The target is a conserved protein from Parvibaculaceae. Its binding site is largely helical, with hydrophobic patches bordered by charged side chains. All structures and changes in binding described here come from computation, not from experiment.

Target sequence: MKPDVPLVLQHSFGKLLLEVAPNLTAEYAVGNTSVIGLMMFMSAAEFERGAQLRAEENAEMRAIFEETGGLGLPGDLQKRFGAAAGAREASLLISDLDAENDRLKTLLIELQAALEELDSPPARKLGARIWGFLRQAADKRKLPYPSIG

Starting minibinder, 82 residues: SEELLKAMQDVVDSDDNSDEDIRELKKLARKLIKIIKNGEAEKKFPEYFMLIVGMRDIVAELFKKGKQDNALMILNVALNQV

Co-folded model of the target and the binder:
Amino acid sequence: MKPDVPLVLQHSFGKLLLEVAPNLTAEYAVGNTSVIGLMMFMSAAEFERGAQLRAEENAEMRAIFEETGGLGLPGDLQKRFGAAAGAREASLLISDLDAENDRLKTLLIELQAALEELDSPPARKLGARIWGFLRQAADKRKLPYPSIG
Amino acid sequence: SEELLKAMQDVVDSDDNSDEDIRELKKLARKLIKIIKNGEAEKKFPEYFMLIVGMRDIVAELFKKGKQDNALMILNVALNQV
Repeated sequence: MKPDVPLVLQHSFGKLLLEVAPNLTAEYAVGNTSVIGLMMFMSAAEFERGAQLRAEENAEMRAIFEETGGLGLPGDLQKRFGAAAGAREASLLISDLDAENDRLKTLLIELQAALEELDSPPARKLGARIWGFLRQAADKRKLPYPSIG
Repeated sequence: SEELLKAMQDVVDSDDNSDEDIRELKKLARKLIKIIKNGEAEKKFPEYFMLIVGMRDIVAELFKKGKQDNALMILNVALNQV
């Protein structure tokens, strides 16, 4: 048996909302307690999804980098993109996943710029994949708001 | 700090796409990301967390509005600002 961290955070939010905040009289204390509760609720979602979201983003970026061959990119860039496709994060720790995610996103921005310069049909196709990935990643990274009222 | 998020949202809501609006959005993003990073260092935990949430919402909205270059600019600022 183990504590279910997302469940603990969700129940703690409920206790702050339903038991603590109604018994506070100072307006600033009610406000501060409400923000802390909201953070607990949102942190539950981050704890549940965080590693998978990062791992999925890293895997998709690596797949994009695998598709850069034969496009006529400068050789030094092509080498860096190929190396990125073959690299892996050091562990599943959030800090290691984030370090790899940041490195891959930095390279992805460089790739996107290079593809716009090429402006060939294959470059435009891969560029569209990058934009679709970024849009989907941004949407998935949003944290839920609780249904309070 | 919430004032900075509101200012960013106002630029996004204007839907103007002027060079002036793009520069303002970049300036606001740089300020906000600096506050977030300072908040981490100073352990002002509640304040910087909600700024991150707000920034994620703005980036997602920019993508939904087809303003992907603006969304990418914010991402690039976040990756490169110390």

On binder helix 3, F45, P46, F49, M50 and V53 cover target L38, M39 and M42, while F63 lies against target W131, L134, R135 and A138. Binder helix 4 runs past target I109, K105 and D102.

The first design combines A60W, L72E and L75E, and is predicted to weaken binding greatly. Binder A60 originally rests on target A138 and K142, L72 on I109 and W131, and L75 grazes L134. The variant cannot be placed reliably, so its contacts are unknown. Carboxylates facing a hydrophobic surface are a plausible cause, as is the bulk of tryptophan. The starting design remains the parent sequence.

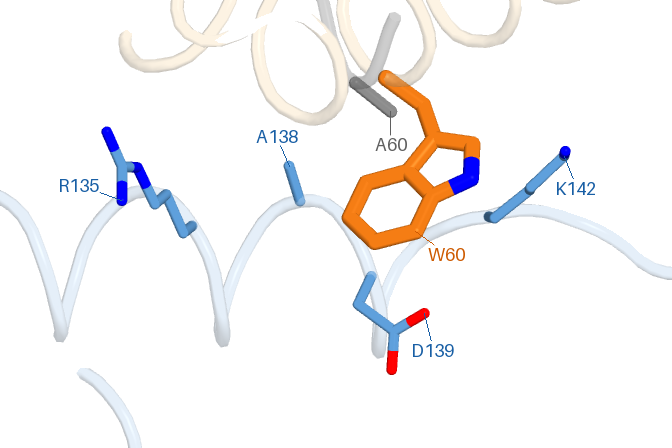
A60W beside target R135, A138, D139 and K142, with the old side chain gray, the new one orange and target residues blue. Dashes in these pictures mark polar contacts in a single prediction; a bond that most other predictions lack is treated as absent in the text.

With K64D and L79K, predicted binding is stronger. On helix 3, binder K64 sits near the like charge of target K142, whereas D64 forms a salt bridge with R135. On helix 4, L79 lies against target D102 and K105, while K79 only brushes D102 and T106. Binder N80 and V82 also gain contacts with target D102 and R141, respectively. The new charge pair may help, but the two effects cannot be separated. Both replacements enter the parent sequence.

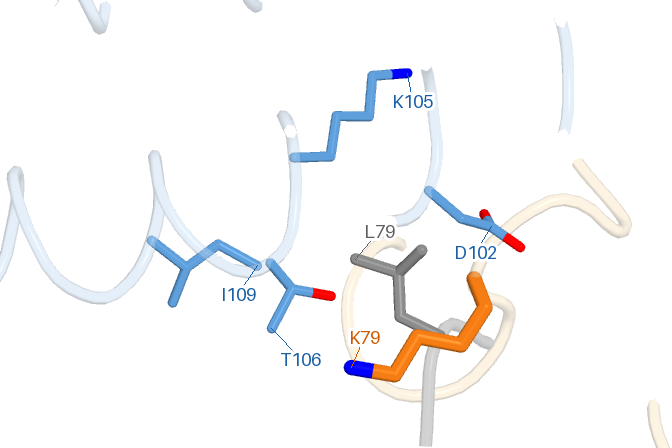
L79K with target D102, K105, T106 and I109.

N70R, A71R and K79L, all on helix 4, are predicted to improve binding. Binder N70 has no lasting partner, but R70 lies along target Q112 and A113 and pairs with E116. Neither R71 nor L79 holds a contact. The binder also shifts, bringing its P46 and M50 onto target V35 and its E61 into a salt bridge with K142. The gain could come from the arginine's reach, the new seating or both. This design becomes the parent sequence.

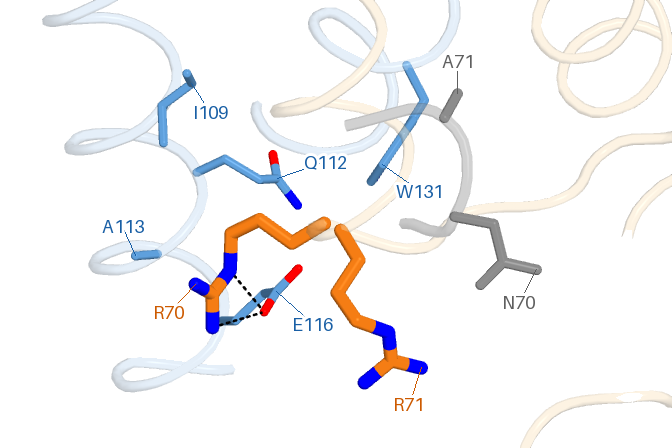
N70R and A71R near target Q112, A113 and E116, with the old binder laid onto the new pose.

Together, F45M, D64Y and M73K are predicted to be very damaging. Binder M45 keeps little of the phenylalanine's contact with target M39, and Y64 gives up the salt bridge to R135. M73 on helix 4 nestles among target L108, I109, Q112, W131 and L134. Lysine there hydrogen-bonds to Q112 but brings a charge into mostly nonpolar surroundings, which is probably costly. None of these replacements is kept.

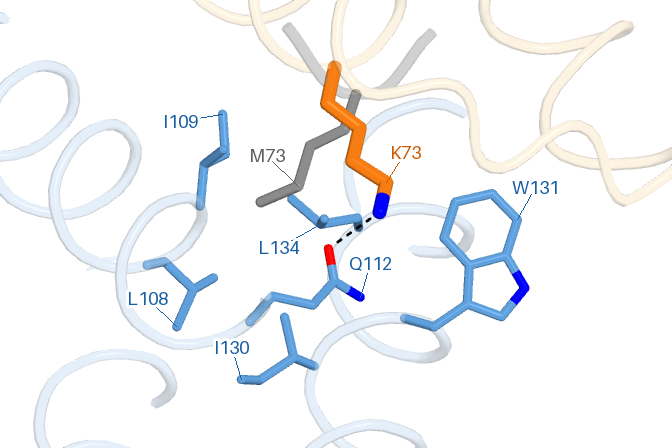
M73K among target L108, I109, Q112, W131 and L134.

A design carrying A60W, F63E and I74L is predicted to impair binding severely. Binder W60 retains target A138 and K142 and adds a hydrogen bond to D139, and L74 meets I109 as isoleucine does. E63, however, keeps only R135, losing the ring's contacts with target W131, L134 and A138. That loss of hydrophobic cover is the likeliest cause, though it is not tested alone. The parent sequence stands.

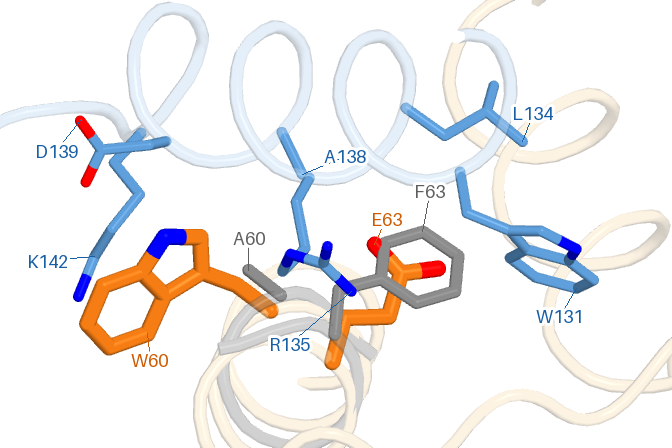
A60W and F63E with target W131, L134, R135, A138, D139 and K142.

D64E, M73I and Q81R leave predicted binding about the same. Binder E64 touches target R135 without the former salt bridge, and I73 keeps the methionine's neighbors except L108. On helix 4, R81 adds a salt bridge with target D102 where glutamine simply rests against it. Small losses and gains may cancel, and the design is not adopted.

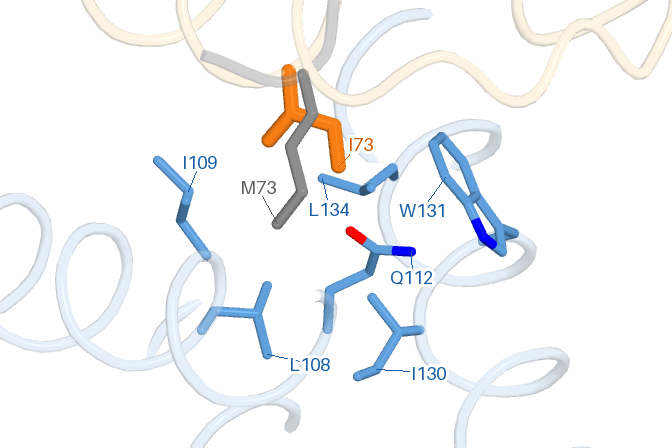
M73I among target L108, I109, Q112, W131 and L134.

On its own, D64K is predicted to strengthen binding. Binder D64 pairs with target R135 but lies close to the negative D139. Lysine pairs with D139 instead, although it is near the positive K142. The same lysine lacks this bridge in the starting design, which suggests that the preferred charge depends on how the binder is seated. K64 is carried into the parent sequence.

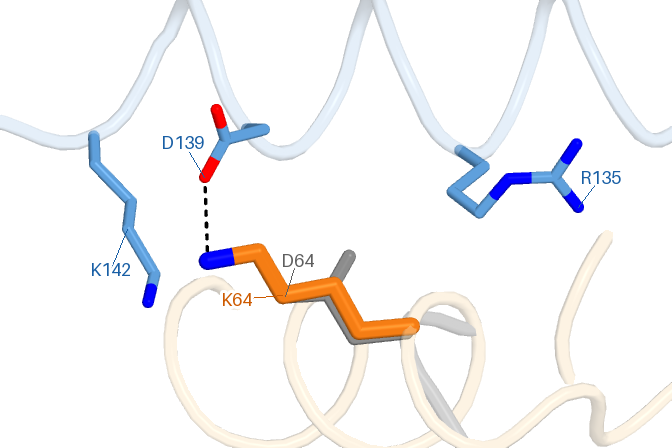
D64K with target R135, D139 and K142.

The replacement R56D, on helix 3, is predicted to make little difference. It removes a positive charge from beside target R141, but the aspartate finds no stable partner. The apparent repulsion may therefore cost little, and the parent sequence keeps R56.

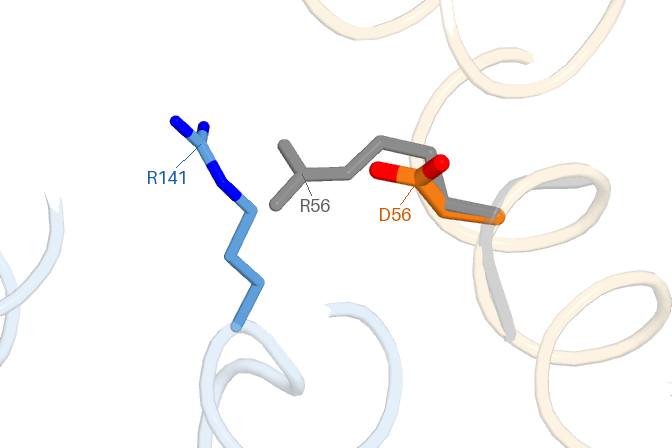
R56D and target R141.

Predicted binding is weaker with A60V, E61M and R70H. Binder V60 extends the alanine's contact with target A138 to D139 and K142, but M61 loses the salt bridge to K142. H70 touches target I109 and hydrogen-bonds to Q112, giving up the arginine's pairing with E116. The lost charge pairs plausibly outweigh the added packing, and the design is set aside.

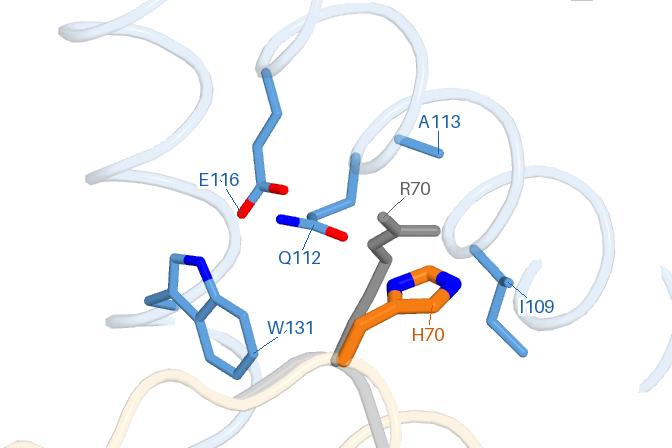
R70H with target I109, Q112, A113 and E116.

Q68L with Q81N is predicted to impair binding. In the binder's loop, leucine lies on target W131 as glutamine does, while N81 stays against D102 and adds a hydrogen bond. Binder E3 comes near the like charge of that aspartate, but the contacts offer no clear explanation. Both glutamines stay in the parent sequence.

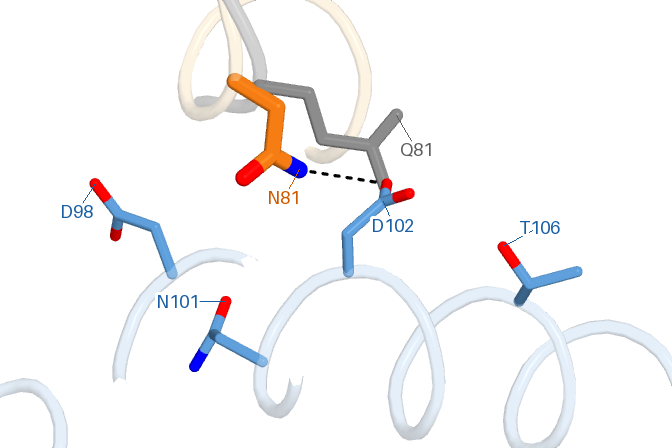
Q81N near target D98, N101, D102 and T106.

P46Q, F49W and V77S are predicted to be tolerated, with no clear gain. On helix 3, Q46 reaches target M39 as well as V35, and W49 adds L143 to the phenylalanine's M39 and M42. On helix 4, S77 keeps target K105 but loses the valine's contact with I109. Wider coverage on one helix may offset thinner coverage on the other. The parent sequence is unchanged.

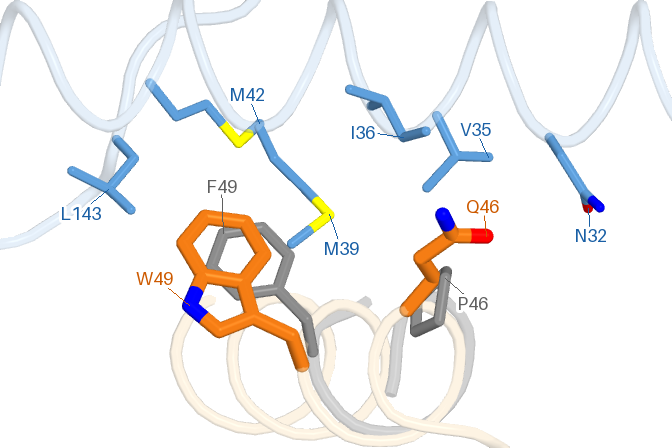
F49W and P46Q with target V35, M39, M42 and L143.

With D69I, predicted binding hardly moves. Either side chain at this binder loop position only skims target W131, so the added hydrophobic surface probably has little to cover. The replacement is not kept.

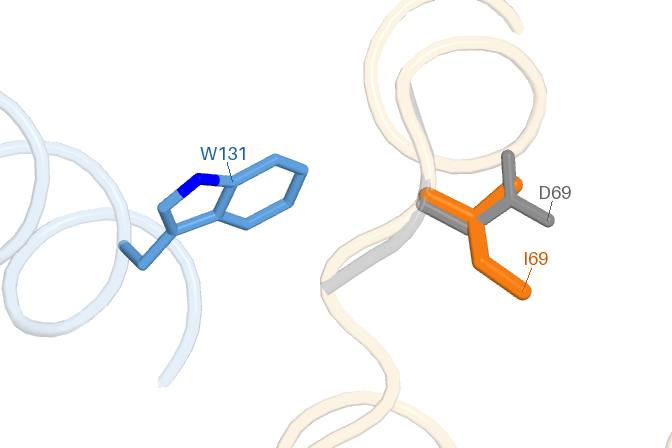
D69I beside target W131.

Q81D is predicted to weaken binding. A neutral binder amide resting on target D102 becomes a carboxylate next to another carboxylate. Repulsion is the natural reading and fits the tolerated design containing R81, though binder F63 also loses touch with target W131. The parent sequence retains Q81.

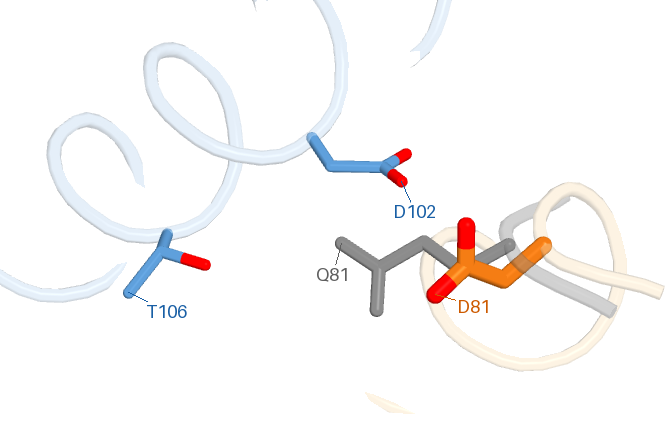
Q81D with target D102 and T106.

The pair E61D and R70N is predicted to be roughly neutral. Binder D61 preserves the salt bridge to target K142. N70 loses the arginine's packing and salt bridge but hydrogen-bonds to target E116. Unlike the design with M61 and H70, this one still engages both charged partners, which may explain why it fares better. It is not carried forward.

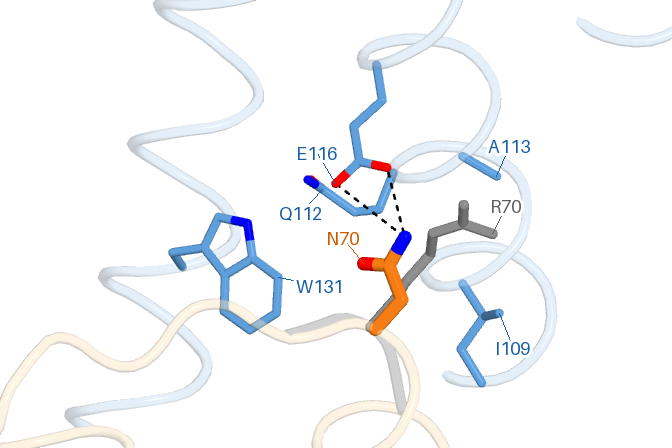
R70N with target Q112, A113 and E116.

L28K and Q68E have little predicted effect on binding. Position 28, on binder helix 2, makes no persistent target contact with either side chain, and E68 lies against target W131 as glutamine does. The interface seems little disturbed, and the parent sequence stays as it is.

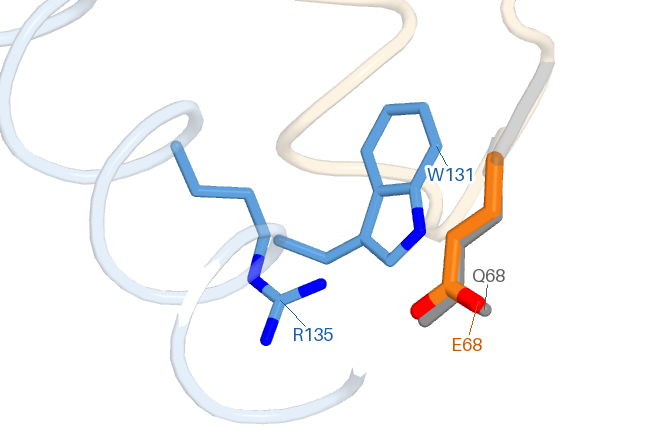
Q68E with target W131 and R135.

For D57E, D69F and N80Q, predicted binding is again about level. Binder D57 only grazes target K142 and Y145, whereas the longer E57 rests on Y145 and hydrogen-bonds to it. Q80 likewise turns a glancing contact with target K105 into a hydrogen bond, while F69 remains at the fringe of W131. The new bonds may do little more than replace bonds to water. None of the replacements is retained.

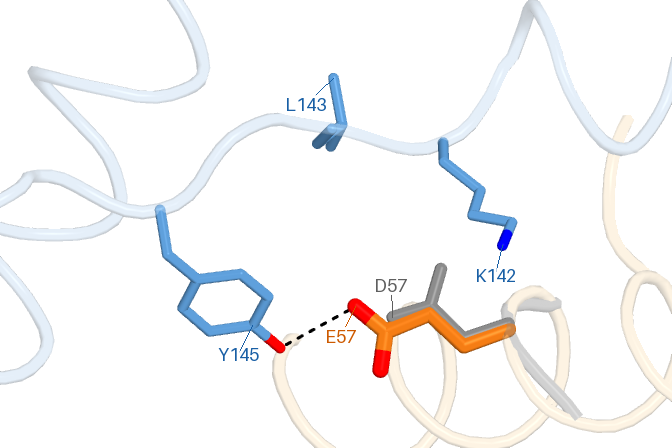
D57E with target K142, L143 and Y145.

D57E alone is predicted to leave binding essentially unchanged. The glutamate again reaches target Y145 and hydrogen-bonds to it, so this contact brings no evident benefit even without accompanying replacements. The parent sequence keeps D57.

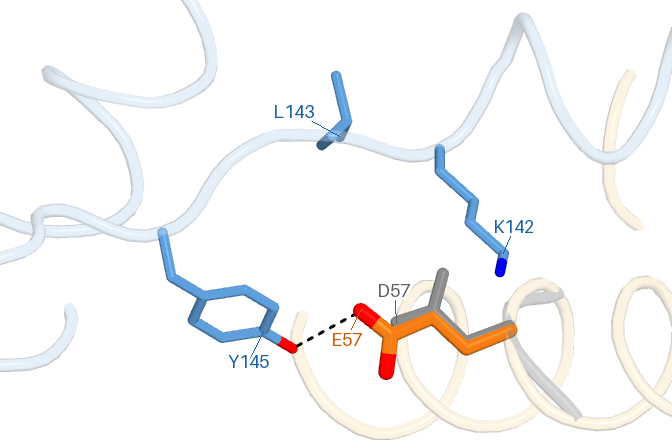
D57E beside target K142, L143 and Y145.

The best design overall is the parent sequence established by D64K, and its predicted binding is far stronger than that of the start, with a confidently modelled interface. Because positions 64 and 79 return to their original residues, it differs from the start only by N70R and A71R. Of these, only R70 holds a steady target contact.

Final sequence: SEELLKAMQDVVDSDDNSDEDIRELKKLARKLIKIIKNGEAEKKFPEYFMLIVGMRDIVAELFKKGKQDRRLMILNVALNQV

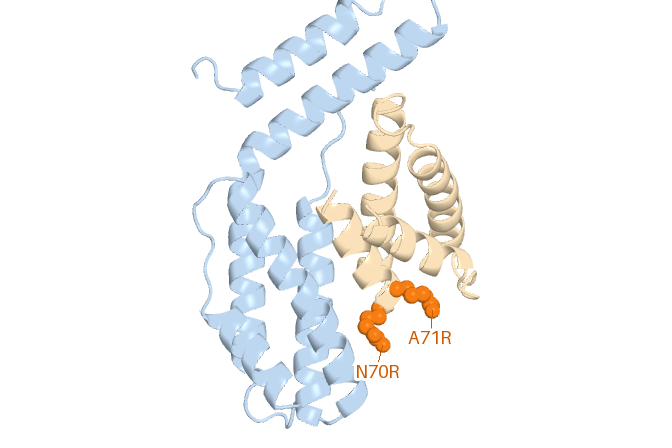
The whole final complex, with the target pale blue, the binder pale orange and side chains that differ from the start as orange spheres.

Against this target, the predictions favor a binder that covers the hydrophobic patches with nonpolar side chains. Binder F45, P46, F49 and M50 lie over target V35, L38, M39 and M42. An aromatic F63 sits against target W131, L134 and A138, and binder M73, I74 and V77 gather around target I109. At the rim, the predictions favor arginine at binder position 70 to reach target E116, though a hydrogen-bonding asparagine appears acceptable. They also favor an acid at 61 for target K142 and, in this pose, lysine at 64 for target D139. Glutamine suits binder position 81, where an acid facing target D102 is best avoided. Charges in place of the hydrophobic residues at binder positions 63, 72, 73 and 75 occur in the designs with the largest predicted losses, although always alongside other replacements. Extra hydrogen bonds from positions 57 and 80, or a hydrophobic side chain at 69, bring no predicted advantage.